Biochemist: The target is a ribbon-helix-helix domain-containing protein from Kiloniella laminariae, possibly just one domain of it: MPDTEVRKRSITIAGHRTSFTLEEAFWQQLRLVAQAEEISINRLVEKIDKTREGNLSSALRIFVLNRLLEQQEKQDSHV

The starting binder is this nanobody: QVQLQESGGGLVQAGGSLRLSCAASGNTFSERIYGWYRQAPGKEREFVAAILPGGLTVYADSVKGRFTISRDNAKNTVYLQMNSLKPEDTAVYYCASSVRRYWGQGTQVTVSS

How does it sit?

Structural biologist: All structures here are computed, and every verdict on binding is a prediction from the modeled interface, not a measurement. Numbering is sequential along each chain. The binder's I33, F47, A50 and L52 cover a helical stripe of target leucines, L65, L68 and L69. In CDR2, L56 and V58 extend that patch around target F26, while in CDR1, E31 and R32 make polar contacts with target Q72 and D76, respectively.

Biochemist: What does the first step, G54N in CDR2, do?

Structural biologist: Computed binding goes up, making this the current lead. Glycine had no stable contact, whereas asparagine brushes target T4 and A25. Binder L52 also gains target F26, so the benefit may be indirect.

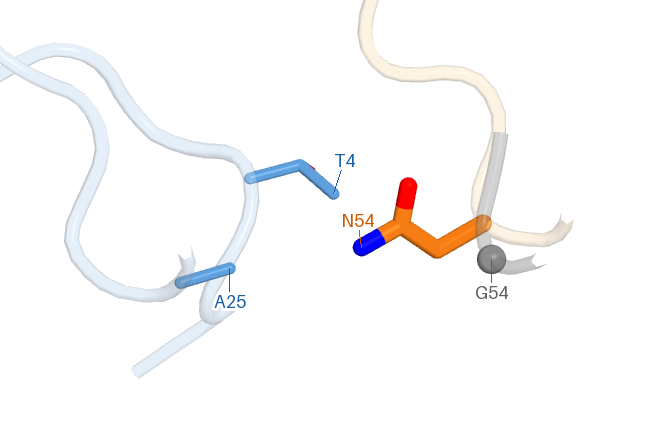
G54N near target T4 and A25, with the old side chain gray, the new one orange and target residues blue. Here and below, any dashes link polar atoms that lie close in one sampled model; the discussion ignores those that don't recur across predictions.

Biochemist: And R32K in CDR1?

Structural biologist: Computed binding is about level, so R32 stays. Lysine keeps the charge but only grazes target Q72 and D76, suggesting that arginine's salt bridge to D76 is dispensable.

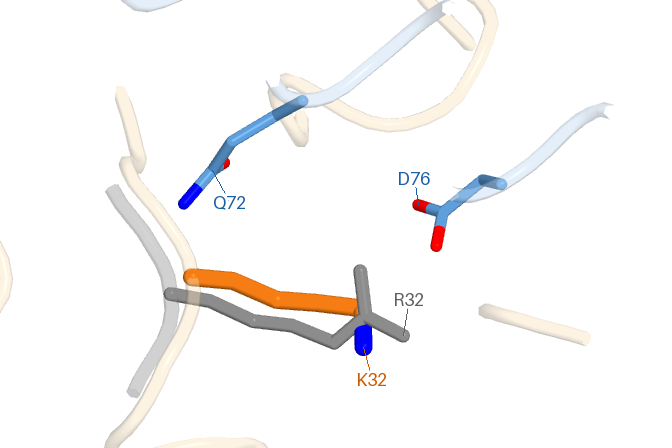
R32K beside target Q72 and D76.

Biochemist: What about I33F next door?

Structural biologist: It is a comparable predicted binder, and I33 stays. Both hydrophobic side chains lie against target L68, L69 and Q72. Added hydrogen bonds to target Q72 and E73 bring no evident gain.

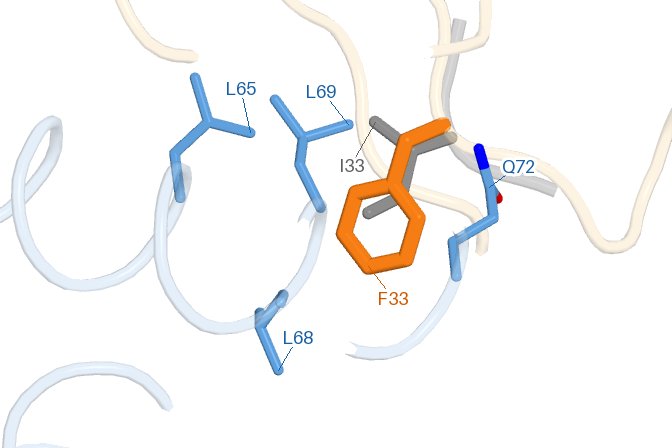
I33F with target L65, L68, L69 and Q72.

Biochemist: How does V99G in CDR3 fare?

Structural biologist: It is a better predicted binder and becomes the current lead. Valine rested against target D76; glycine only skims L69 and E73, but binder R101 gains a hydrogen bond to the E73 backbone. Removing bulk may let the loop settle.

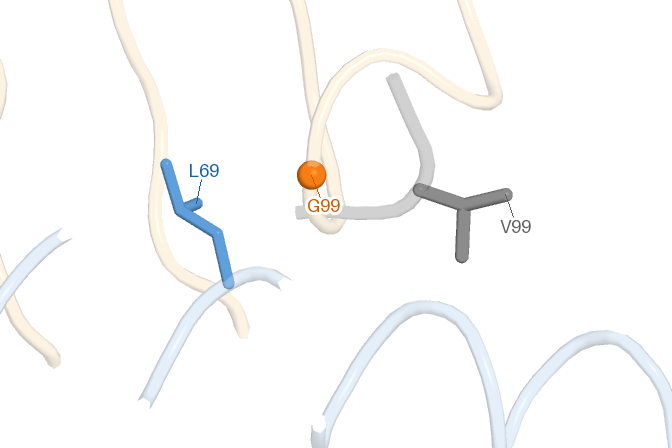
V99G near target L69, with the old binder laid onto the new pose.

Biochemist: What about L52R+Y102R, in CDR2 and CDR3?

Structural biologist: Computed binding goes down, so neither is kept. R52 still meets target F26 and L68, perhaps an awkward place for a charge. Position 102 loses its faint touch on target D76, and binder E31 and I33 lose contacts with target Q72. Either mutation could be responsible.

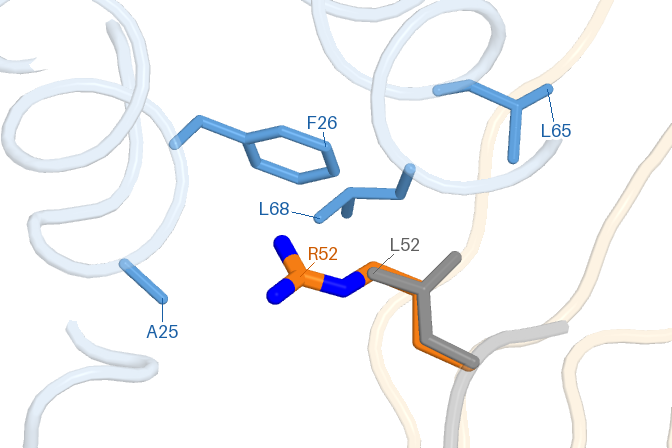
L52R with target A25, F26, L65 and L68.

Biochemist: And Y34Q+S98G, in CDR1 and CDR3?

Structural biologist: Computed binding goes up, and both join the current lead. Position 34 has no stable target contact before or after. Position 98 gives up its hydrogen bond to target D76, but the G99 backbone gains one, while binder I33 reaches target L65 and binder R100 meets target E73. A more pliable CDR3 could explain this, though the mutations' effects cannot be separated.

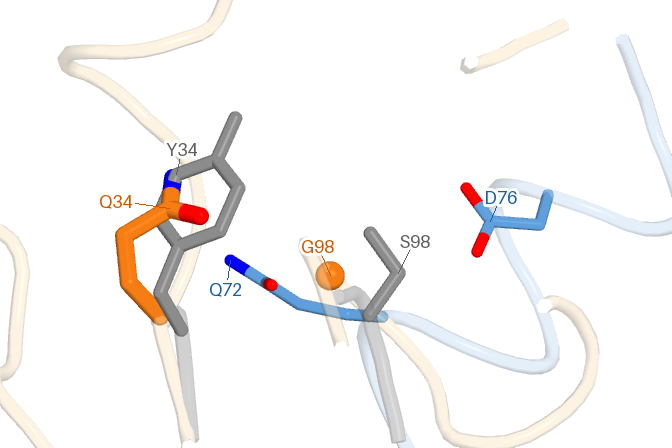
Y34Q+S98G with target Q72 and D76.

Biochemist: What happens with R32Q+L56H?

Structural biologist: The pair gives a poorer predicted binder and is dropped. Glutamine loses the salt bridge to target D76, and histidine keeps target T4 and F26 but loses E23. Since R32K tolerated losing that bridge, the cost may lie in removing the charge or making position 56 more polar.

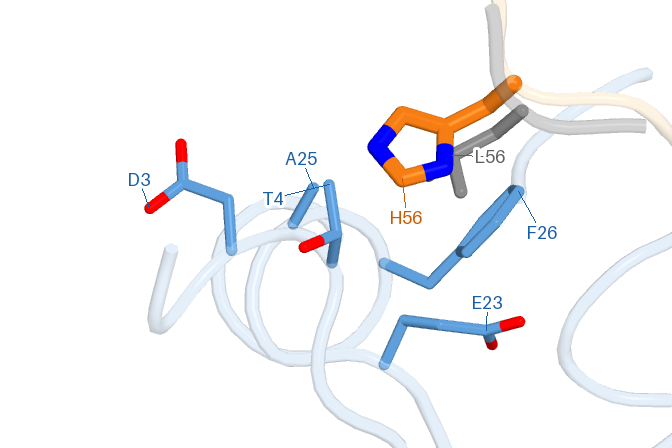
L56H with target T4, E23, A25 and F26.

Biochemist: And A50L in CDR2?

Structural biologist: Computed binding goes down sharply, so alanine stays. Leucine adds target L69 to the existing L65 contact, but binder I33, L52 and V58 lose target L65, F26 and R61, respectively. The extra bulk probably wedges the surrounding surfaces apart.

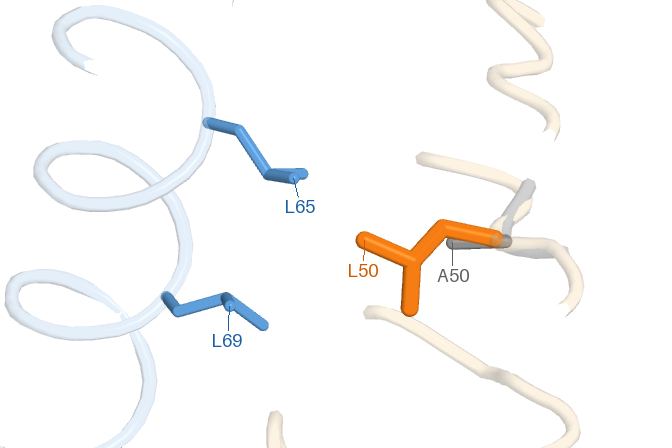
A50L near target L65 and L69, with the old binder laid onto the new pose.

Biochemist: What does R100S do in CDR3?

Structural biologist: Computed binding holds about steady, and the current lead stands. Arginine lies along target L69 and E73, forming a salt bridge with the latter. Serine loses that but keeps the backbone hydrogen bond to E73 and adds one from its hydroxyl, which may compensate.

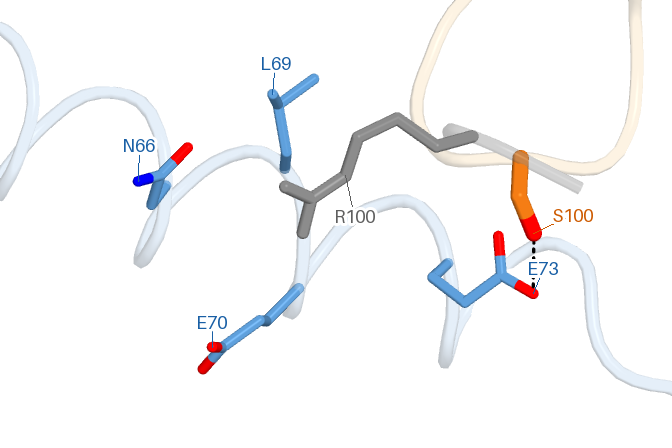
R100S with target N66, L69, E70 and E73.

Biochemist: How about V58T in CDR2?

Structural biologist: That is a poorer predicted binder, so valine remains. Threonine retains target R61 and I62 but loses F26 and L65. The two side chains are similar in shape, which suggests this hydrophobic spot prefers a methyl to a hydroxyl.

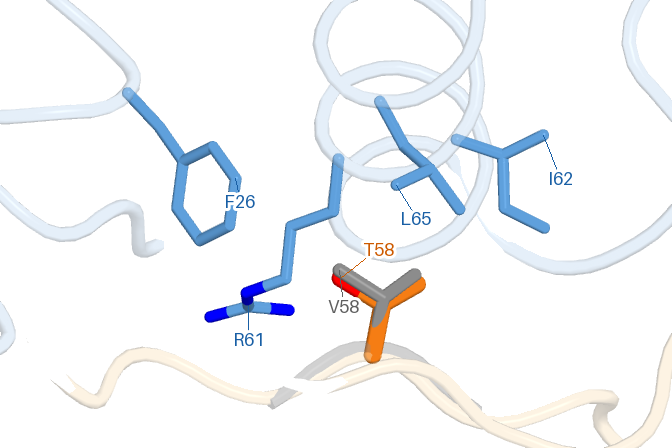
V58T with target F26, R61, I62 and L65.

Biochemist: And G98V+R100Q?

Structural biologist: Computed binding goes down, and both are discarded. Valine presses against target Q72 and E73, where glycine made only light contacts nearby. Glutamine, however, loses arginine's salt bridge and backbone hydrogen bond to E73. A stiffer loop or the lost bonds could be the cause.

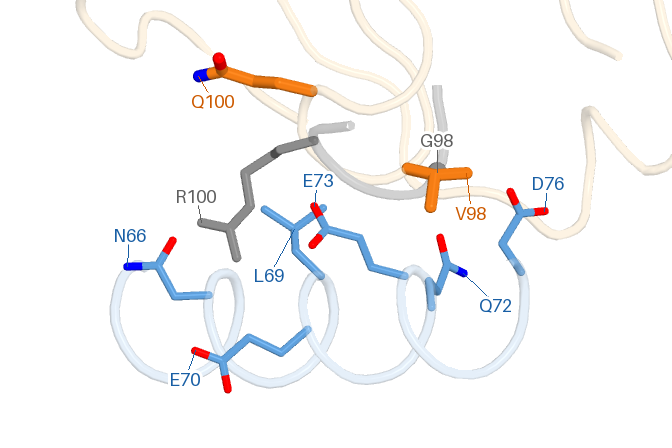
G98V+R100Q with target L69, Q72, E73 and D76.

Biochemist: What about R100P alone?

Structural biologist: It makes a poorer predicted binder and is not kept. Position 100 loses its hold on target L69 and E73, although binder R101 takes over the salt bridge. Proline restricts the backbone and has no amide hydrogen to donate, which may prevent the hydrogen bond to E73.

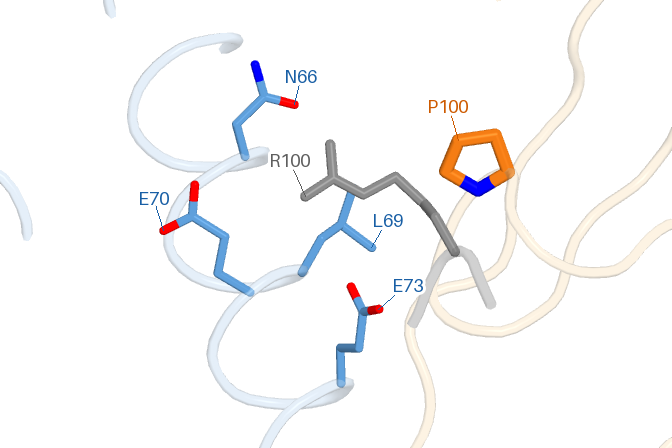
R100P with target N66, L69, E70 and E73.

Biochemist: How does G98L+R100G compare?

Structural biologist: It is a far poorer predicted binder, so the current lead stays. Leucine gains closer contact with target Q72 and D76, but G100 lets go of target L69 and E73. Again, bulk at 98 accompanies lost contacts at 100, and either may contribute.

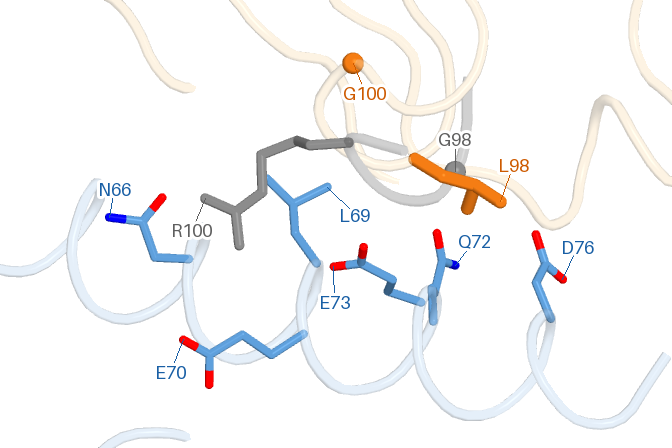
G98L+R100G with target L69, Q72, E73 and D76.

Biochemist: And G99H+R100E?

Structural biologist: Computed binding goes down; neither carries forward. Histidine exchanges glycine's backbone hydrogen bond to target D76 for contact with L69. Glutamate makes no lasting contact, plausibly repelled by target E73, and binder E31 and I33 lose contacts with target Q72.

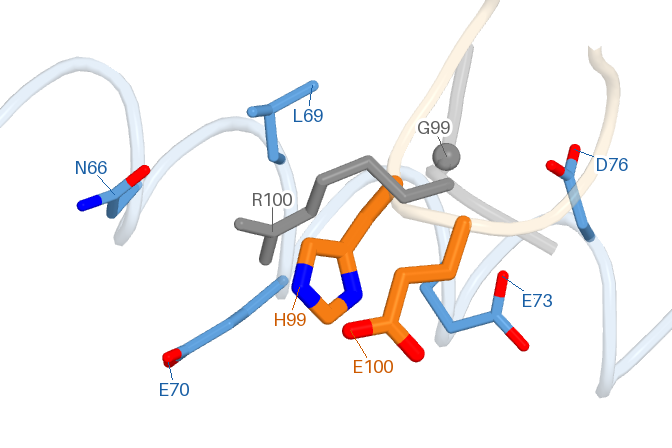
G99H+R100E with target L69, E70, E73 and D76.

Biochemist: What comes of I33Y+R101K?

Structural biologist: Computed binding goes down steeply, and the pair is dropped. Tyrosine keeps most of isoleucine's contacts but loses target L65, while lysine loses arginine's hydrogen bond to target S77. Binder R32 and L52 also lose target D76 and L68, suggesting wider disruption that cannot be assigned to one mutation.

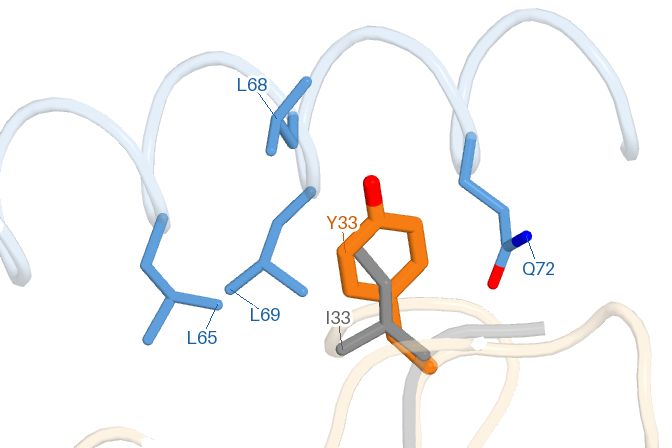
I33Y with target L65, L68, L69 and Q72.

Biochemist: And L52V+L56Y, both in CDR2?

Structural biologist: This is a much poorer predicted binder, so both leucines stay. The shorter valine loses target F26 and scarcely reaches L68. Tyrosine trades target E23 for A25 and hydrogen-bonds to the D3 backbone. Binder I33 also loses target L65, so the pair may loosen the hydrophobic patch.

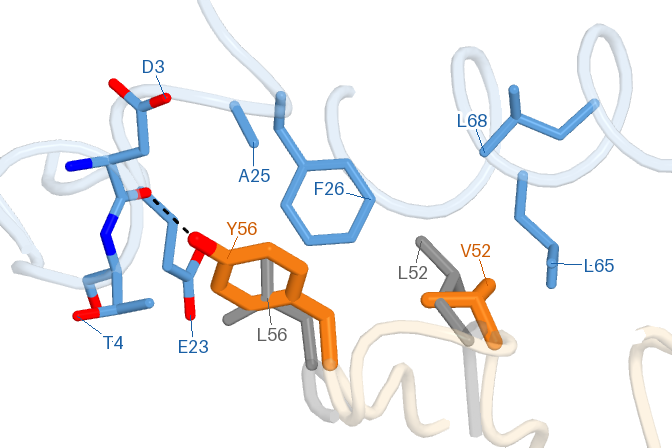
L52V+L56Y with target D3, T4, A25, F26, L65 and L68.

Biochemist: What does R100F do?

Structural biologist: Computed binding is essentially unchanged, and arginine stays. Phenylalanine preserves the contacts with target L69 and E73, including the backbone hydrogen bond, while binder R101 supplies the salt bridge. As with serine, charge at 100 looks optional.

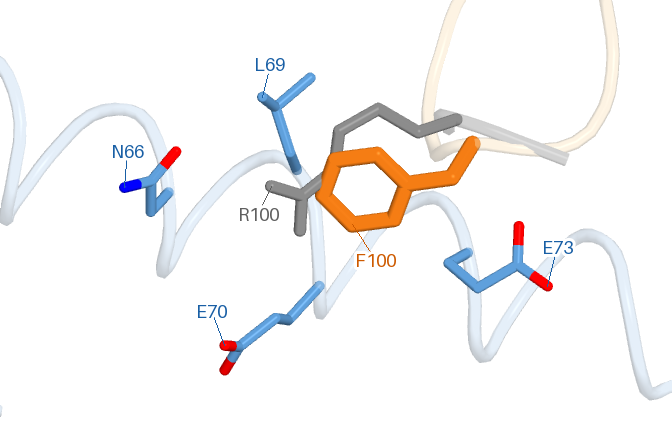
R100F with target N66, L69, E70 and E73.

Biochemist: How about G99K?

Structural biologist: It is a poorer predicted binder, so glycine remains. Lysine loses the backbone hydrogen bond to target D76, but R100S and R100F lost that bond harmlessly. Crowding seems likelier: lysine takes up target L69 as binder R100 loses it, and binder I33 eases off target Q72.

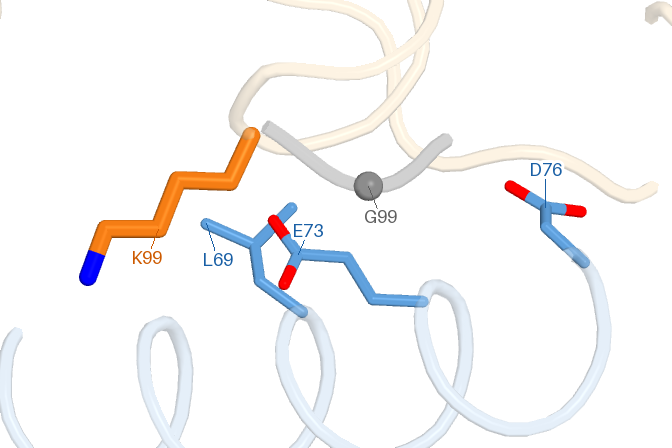
G99K with target L69, E73 and D76.

Biochemist: And E31H in CDR1?

Structural biologist: Computed binding stays about the same, and E31 is retained. Both residues hydrogen-bond to target Q72 through their backbone, which probably explains why the side chain matters little.

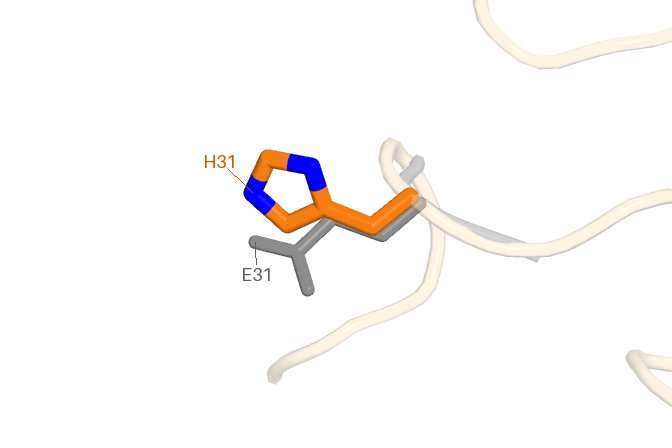
E31H, with no target residue close enough to be drawn.

Biochemist: Which design comes out best overall?

Structural biologist: The one carrying Y34Q+G54N+S98G+V99G. It is a far better predicted binder than the start, though confidence in its modeled interface is only moderate. Its sequence is: QVQLQESGGGLVQAGGSLRLSCAASGNTFSERIQGWYRQAPGKEREFVAAILPNGLTVYADSVKGRFTISRDNAKNTVYLQMNSLKPEDTAVYYCASGGRRYWGQGTQVTVSS

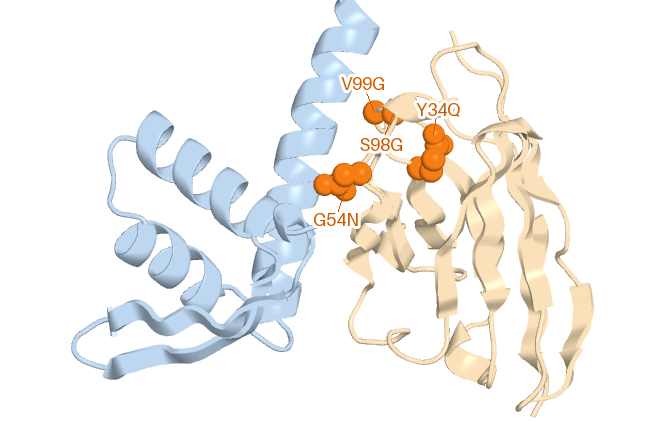
The whole final complex, target pale blue and binder pale orange, with side chains that differ from the start as orange spheres.

Biochemist: So what does this target want from a binder?

Structural biologist: The predictions favor a closely fitted hydrophobic surface over target F26, L65, L68 and L69. On the binder, that means isoleucine or phenylalanine at 33, the framework's F47, a small alanine at 50 and a nonpolar valine at 58. Leucines appear to suit 52 and 56, though both were changed only in pairs, and asparagine does better than glycine at 54.

Toward the target's acidic E73 and D76, they favor glycine at binder 99, probably also at 98, and a residue at 100 that keeps its backbone hydrogen bond to E73, as arginine, serine and phenylalanine do. Binder 31 and 33 hold target Q72 through their backbones, and either arginine or lysine serves at 32. The predictions argue against bulk at 50 or 99, a hydroxyl at 58 and proline at 100. Less certainly, they also disfavor bulk at 98, charge at 52 and an acid at 100.